# Mutating a minibinder against a Bradyrhizobium DUF6314 protein

The target is a DUF6314 domain-containing protein from Bradyrhizobium.

Target sequence: MIADGPQAAVVSAWRSPGDVFACLRGEWKLLRRLDGRGWMQGTATFSDGADGNLAYHERGRVRLDAQEFKAERKYVFAARAAGFAVYFAETPLRLFHEVKLTLANGTLTGQASHLCAADLYRSRYAFLPDGRFTIEHEVSGPKKSYLLSTMFAR

Starting binder sequence: MERRRKYIVRFDVERRGDGYRLRLAAFPPRDRDHPVQSVEAENVPREEIEEIMRILFLLFKLLGQADVEVEFRV

Predicted complex (target, then binder):
Amino acid sequence: MIADGPQAAVVSAWRSPGDVFACLRGEWKLLRRLDGRGWMQGTATFSDGADGNLAYHERGRVRLDAQEFKAERKYVFAARAAGFAVYFAETPLRLFHEVKLTLANGTLTGQASHLCAADLYRSRYAFLPDGRFTIEHEVSGPKKSYLLSTMFAR
Amino acid sequence: MERRRKYIVRFDVERRGDGYRLRLAAFPPRDRDHPVQSVEAENVPREEIEEIMRILFLLFKLLGQADVEVEFRV
């Protein structure tokens, strides 16, 4: 007997591209790798904000070059029909990028880019069937490039 | 490239007990009370302040937003 019918193979913890935004709400553990030089461990929350948006707030401890630091950062997420947009937390909000998600094998993925002066930010999102998600940010500029990889779980 | 975002970045050095607390925080143009990004070191010996400050700026760039202005605060 086939153990996993169409429902099991199609249904992920994230359901569909349009459902991901609402599923983000709440608290997440995060682990981030900092371009082979260090890592960050902490929490991120998506809280209800203005206009149906989600206020994103991460905080944690960073180890870089055998030193430990505390770090925090905020963004705003907004719903889109097949994904979401991410804004810098300014007044008025300034768009960082928009992410359209596609489903394959229970994983929803999307990419986005943002050009800031001479620096190009390329971002990759993956929403895994088990309910985790990852964000990779690749930053390319005249002087340096970075790869930041973050996993979120709860 | 015409305009940069004018964030105020503040660097604070505070004596705390036997050492120092160093904090770098970015504030959006209209909100000087609620930073959108910060990095911090605690229990820093006086002789290490300059070295730790450089690492904080590096970390801030790795985790932070582009096109910020820096305001030094003592």
């Amino acid at each position: 007997m086939i153990a996993d019918g169409p429902q099991a193979a199609v249904v992920s913890a994230w359901r569909s591209p349009g459902d991901v935004f609402a599923c983000l709400r709440g608290e997440w553990k995060l682990l981030r790798r900092l371009d082979g030089r260090g890592w960050m461990q902490g929490t991120a929350t998506f809280s209800d904000g203005a206009d149906g948006n989600l206020a994103y707030h991460e905080r944690g401890r960073v180890r870089l070059d055998a030193q430990e630091f505390k770090a925090e950062r905020k963004y705003v997420f907004a719903a889109r029909a097949a994904g979401f947009a991410v804004y810098f937390a300014e007044t008025p909000l300034r768009l960082f990028h928009e992410v359209k998600l596609t489903l394959a094998n229970g994983t929803l993925t999307g990419q986005a880019s943002h050009l800031c002066a001479a620096d190009l930010y390329r971002s990759r999102y993956a929403f895994l069937p088990d309910g985790r998600f990852t964000i990779e940010h690749e930053v390319s500029g005249p002087k340096k490039s970075y790869l930041l990889s973050t996993m979120f779980a709860r | 490239m015409e305009r940069r975002r004018k964030y105020i970045v503040r660097f604070d050095v505070e004596r705390r007990g036997d050492g120092y607390r160093l904090r770098l925080a970015a504030f959006p143009p209209r909100d000087r009370d609620h930073p959108v990004q910060s990095v911090e070191a605690e229990n820093v010996p006086r002789e290490e302040i300059e070295e730790i400050m450089r690492i904080l700026f590096l970390l801030f760039k790795l985790l932070g937003q582009a096109d910020v202005e820096v305001e030094f605060r003592v």

Every complex described here is a computer model, and every binding outcome is a prediction rather than a measurement.

## 1. R30→H

The binder mutation R30→H is predicted to be tolerated. In its loop, R30 only grazes target T91 and P92, whereas histidine rests against target E90 and T91 and hydrogen-bonds to the T91 backbone. The closer contact brings no clear benefit, so the starting design remains the baseline.

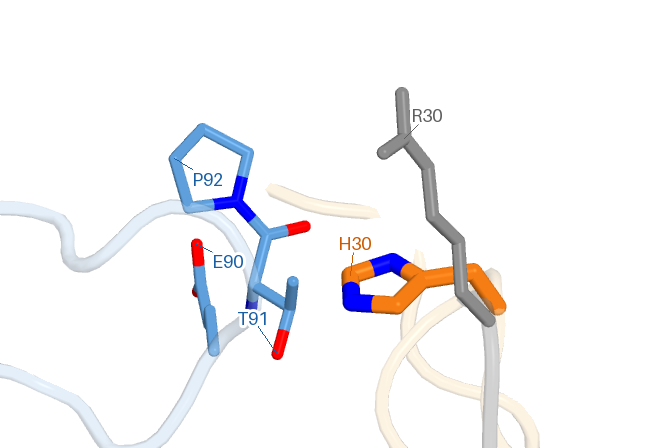
R30→H near target E90, T91 and P92, with the old side chain in gray, the new one in orange and target residues in blue. Throughout, dashed lines are the polar contacts of just the one model drawn; some don't hold up in repeat predictions, and the text doesn't count them.

## 2. Q37→L

Q37→L gives a better predicted binder and becomes the baseline. On the binder's third strand, glutamine hardly reaches target E72 and R73. Leucine settles against R73, whose long hydrocarbon stem plausibly suits a nonpolar neighbor despite its charged tip. The binder's helix also gains contacts, I52 with target F69 and I55 with target L64 and D65.

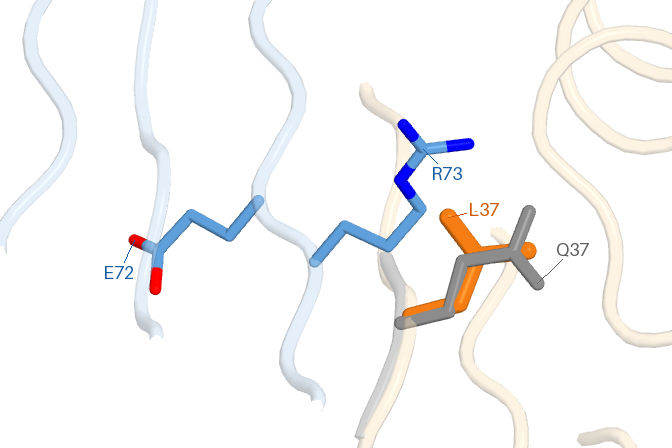
Q37→L beside target E72 and R73.

## 3. V36→Q and L63→D

Together, V36→Q and L63→D produce a large predicted loss and are discarded. Binder strand position 36 keeps its backbone hydrogen bond with target K74, while its side chain moves from target A89 to F88. In the helix, L63 lies against target R32 and R73, with a backbone hydrogen bond to R73. Aspartate forms a salt bridge with R73 but gives up that hydrogen bond and the R32 contact. Binder L58 and L59 also lose touch with target L64 and V62, respectively. A loosened helix may explain the loss, though neither mutation is isolated.

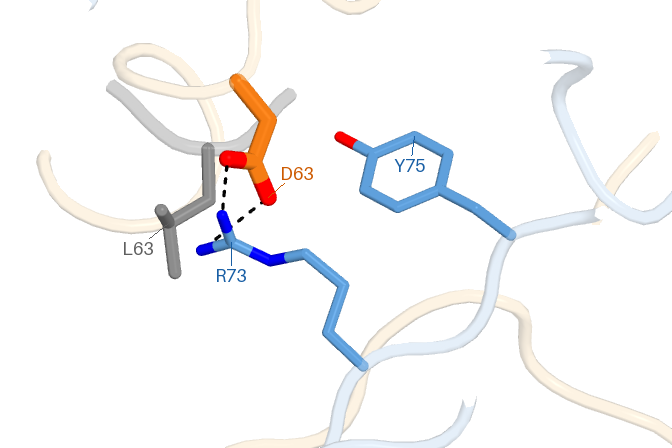
L63→D near target R73 and Y75, with the old binder superimposed on the new pose.

## 4. R30→S

R30→S is computed to be neutral, leaving the baseline unchanged. Here binder R30 hydrogen-bonds to the backbone of target T91, and serine preserves that bond while nestling against the residue. With histidine also accepted, this loop position seems indifferent to side-chain size.

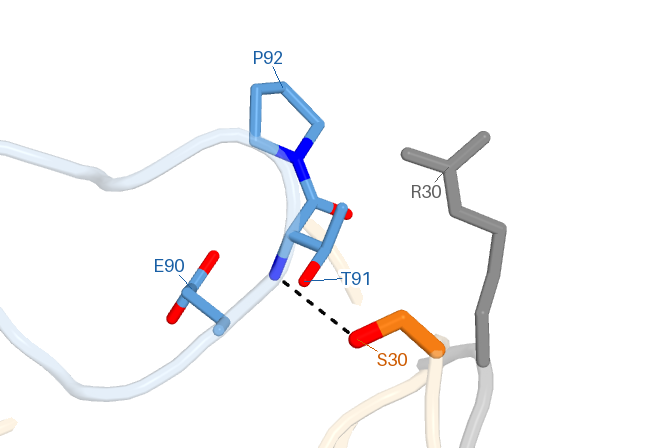
R30→S near target E90, T91 and P92.

## 5. R4→W and L63→E

The combination of R4→W and L63→E is predicted to be severely damaging and is dropped. Binder loop residue R4 only brushes target C116 and A117, and tryptophan finds no lasting partner. Glutamate at 63 abandons target R32 and R73 for faint contact with D119 and Y146. The binder shifts, breaking the salt bridge from its E42 to target K70. Both variants with an acid at 63 fare badly, suggesting a need for leucine's nonpolar bulk, although each carries a second mutation.

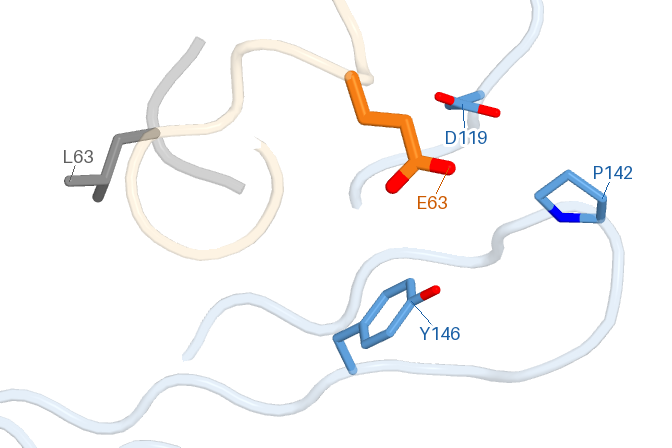
L63→E near target D119, P142 and Y146, with the old binder superimposed on the new pose.

## 6. R4→E and R5→S

R4→E with R5→S leaves predicted binding about level, and the baseline stands. Glutamate at binder position 4 makes no persistent contact. In the same loop, R5 forms a salt bridge with target E90 but also sits against the like-charged target R94; serine merely skims R94. Losing an attraction and a repulsion together may roughly cancel out.

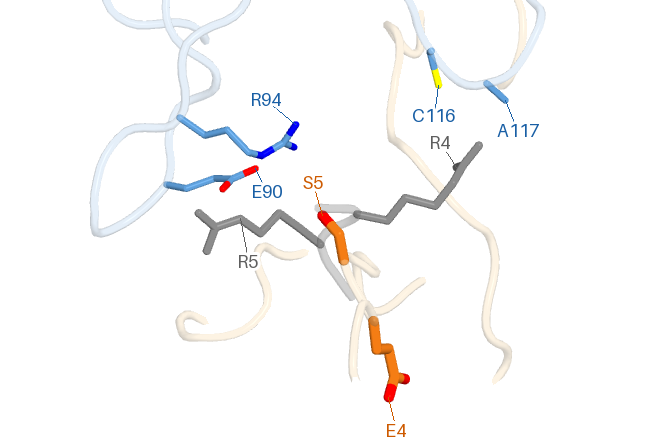
R4→E and R5→S near target E90, R94, C116 and A117.

## 7. E40→D

E40→D is computed to be strongly unfavorable and is rejected. Both residues hydrogen-bond from the binder's third strand to target K70, backbone to backbone, but only glutamate also lies against the lysine. Further away, binder I52 loses target F69 and I55 loses target D65. The charge is unchanged, so the likely causes are aspartate's shorter reach and its lower propensity for β-strands.

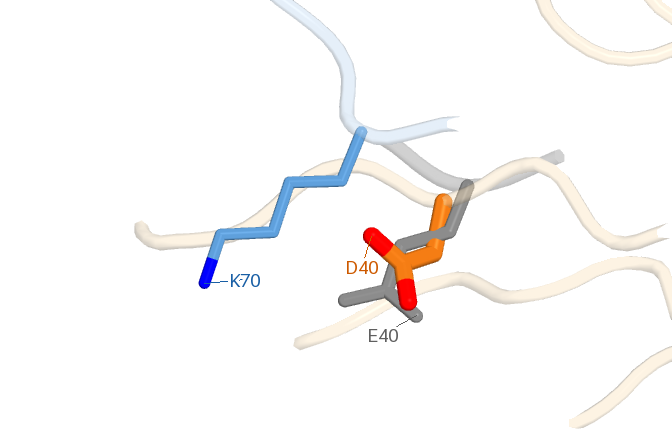
E40→D beside target K70.

## 8. Q65→T

Predicted binding is essentially unchanged by Q65→T, which is not adopted. In the loop after the binder's helix, glutamine and threonine both lean on target F88. That contact evidently does not need the longer side chain.

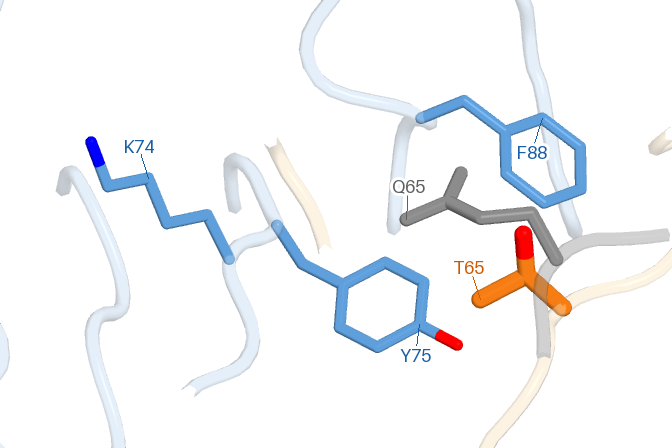
Q65→T near target K74, Y75 and F88.

## 9. E40→R and E42→Y

Pairing E40→R with E42→Y yields a much poorer predicted binder, so the baseline is retained. Binder R40 keeps the backbone bond with target K70, but its side chain leaves the lysine for a salt bridge with target E72. In the adjoining loop, Y42 touches K70 without the salt bridge that E42 provides. Binder I52 and I55 lose the same contacts as in variant 7. Removing both acids around K70 probably costs more than the new bridge returns, though the two effects cannot be separated.

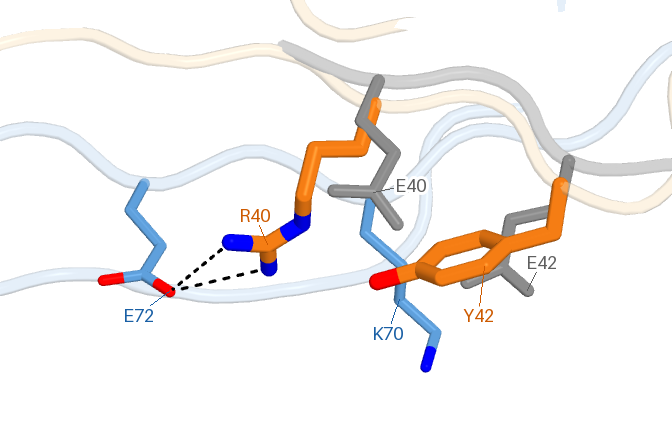
E40→R and E42→Y beside target K70 and E72.

## 10. V36→K and K61→L

V36→K and K61→L are predicted to be tolerated together, without displacing the baseline. Lysine at binder position 36 keeps the backbone bond with target K74 and trades valine's A89 contact for a salt bridge with target E90, close to the like-charged R94. In the helix, K61 grazes target K144 and Y146, and leucine only grazes Y146. Valine thus appears dispensable at 36, adding to the suspicion that L63→D drives the loss in variant 3.

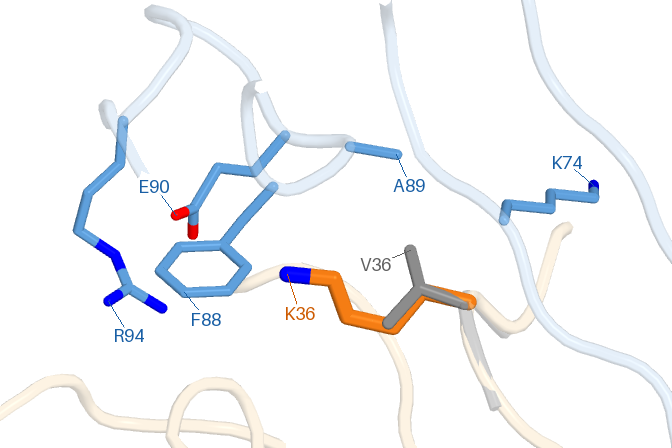
V36→K near target K74, F88, A89, E90 and R94.

## 11. K6→R

K6→R brings neither a predicted gain nor a loss and is set aside. The swap conserves positive charge in a binder loop, where neither side chain keeps contact with the target.

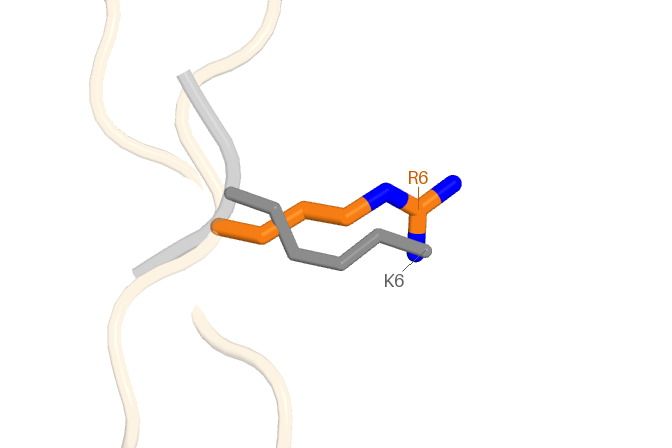
K6→R, with no target residue close enough to draw.

## 12. S38→T

S38→T is computed to be neutral, so the baseline keeps serine. Either residue joins the binder's third strand to target E72 through backbone hydrogen bonding. Threonine generally suits strands, but its extra methyl group finds no new target partner.

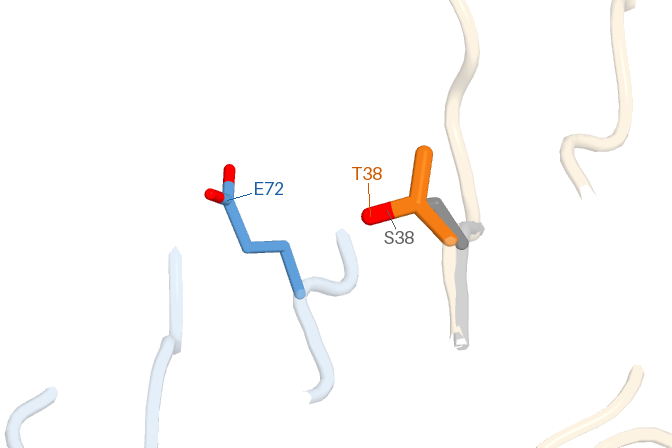
S38→T beside target E72.

## 13. K61→W

The bulky mutation K61→W is predicted to be tolerated and is not carried forward. Tryptophan extends from the binder's helix to lie against target K144 and Y146, which lysine scarcely reaches. Since leucine is also accepted here, this spot probably contributes little, however fully it is covered.

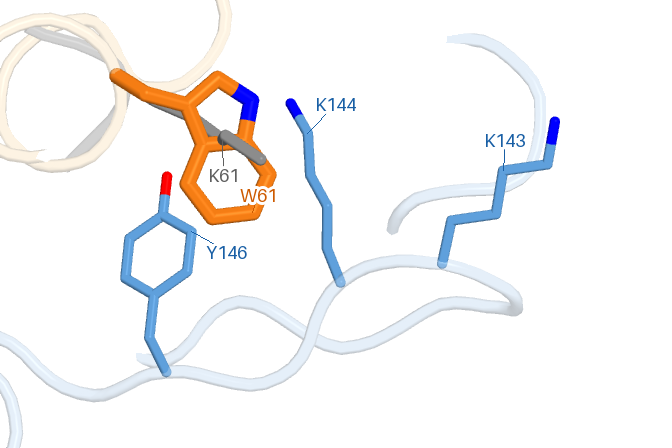
K61→W near target K143, K144 and Y146.

## 14. S38→T and D67→M

S38→T combined with D67→M is predicted to be advantageous, and both enter the baseline. Binder T38 again keeps the backbone bond with target E72. Loop residue D67 forms a salt bridge with target R94, hydrogen-bonds to H114 and touches C116. Methionine instead lies against target R73, Y75 and F88, with a backbone hydrogen bond to R94. Nearby, binder Q65 leaves F88 and hydrogen-bonds to target Y75 and Y121.

Because S38→T alone is neutral, D67→M is the likely source of the gain. Its flexible, nonpolar side chain plausibly suits the aromatic rings well enough to outweigh the lost salt bridge.

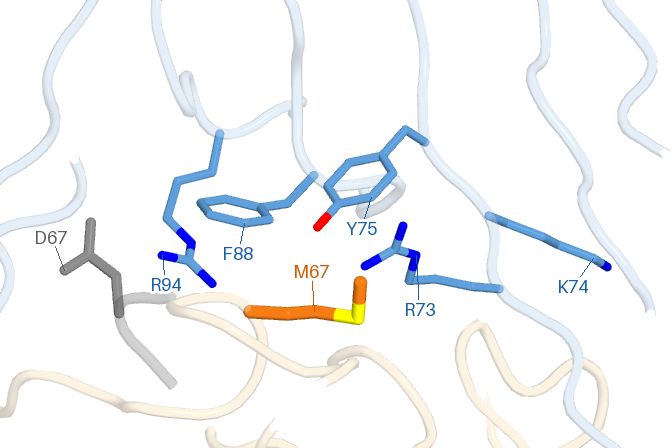
D67→M near target R73, K74, Y75, F88 and R94, with the old binder superimposed on the new pose.

## 15. I55→L and E69→P

With I55→L and E69→P, predicted binding stays about the same, as does the baseline. Leucine in the binder's helix keeps isoleucine's contacts with target L64, D65 and F69. Binder loop residue E69 touches target C116 and hydrogen-bonds to Y121, but sits near the like-charged D119; proline only brushes target R94. Relief from that repulsion may offset the lost contacts.

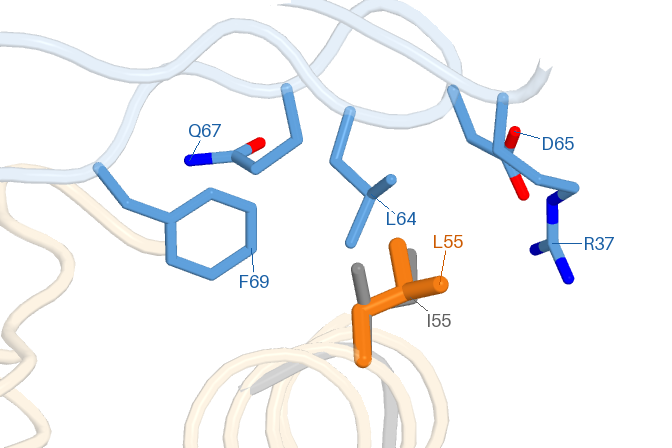
I55→L near target R37, L64, D65, Q67 and F69.

## 16. L62→M

L62→M is computed to be neutral and is not kept. From the binder's helix, leucine contacts target Y146, while methionine also reaches target L34 and L148. Meanwhile, binder K61 gains a backbone hydrogen bond to Y146 and A66 loses one to target Y121. Either nonpolar side chain seems adequate.

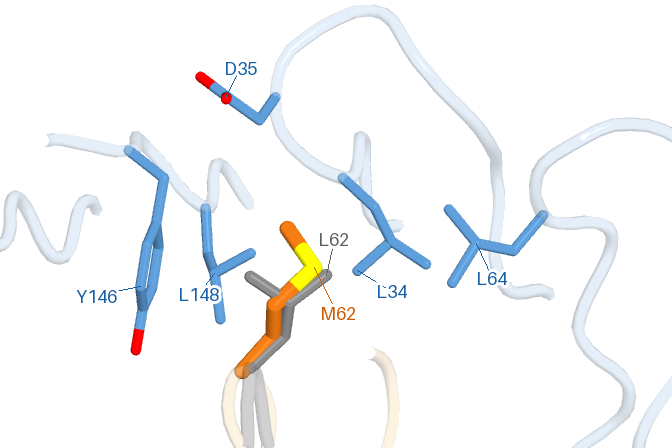
L62→M near target L34, D35, L64, Y146 and L148.

## 17. K6→R

Repeated on the current baseline, K6→R is again predicted to be tolerated and is not adopted. This binder loop position still has no stable target contact with either side chain.

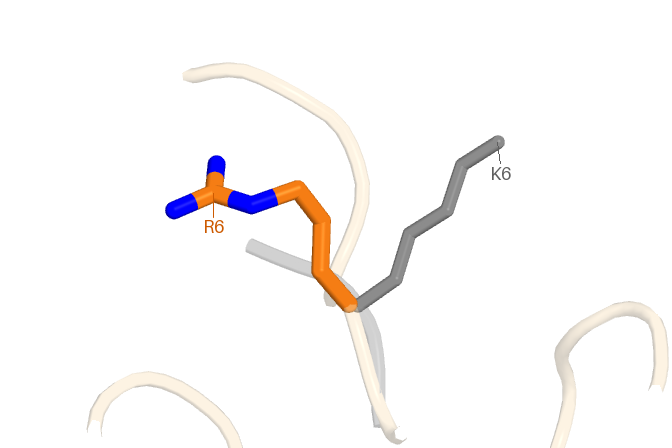
K6→R, with no target residue within drawing range.

## What the predictions favor

The best design is variant 14, which carries Q37→L, S38→T and D67→M. It is a far better predicted binder than the starting design, and its interface is modeled with confidence.

Final binder sequence: MERRRKYIVRFDVERRGDGYRLRLAAFPPRDRDHPVLTVEAENVPREEIEEIMRILFLLFKLLGQAMVEVEFRV

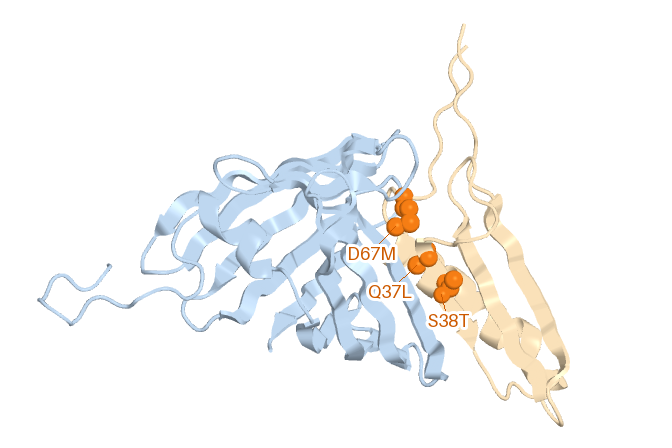
The whole final complex, with the target in pale blue, the binder in pale orange and side chains that differ from the start as orange spheres.

The predictions favor a binder strand that pairs with the target's strand, with positions 36, 38 and 40 bonding to the backbones of target K74, E72 and K70. Side chains can vary at 36 and 38, while leucine is preferred to glutamine at 37, against target R73. Glutamate is favored at 40, and probably at 42, around target K70.

The binder's helix supplies nonpolar side chains. I52, I55, L56, L58 and L59 cover the patch around target V62, L64 and F69, while L62 meets Y146 and L63 meets R32. In the following loop, methionine appears better suited than aspartate at 67, against target Y75 and F88, with Q65 and A66 adding hydrogen bonds to target Y121.

Binder positions 4, 5, 6, 30 and 61 show little to gain from the substitutions tried. The changes to avoid are shortening E40, replacing both glutamates beside target K70 and, most likely, putting an acid at 63. A new salt bridge is no assurance of a predicted gain, especially when close nonpolar contacts are lost in exchange.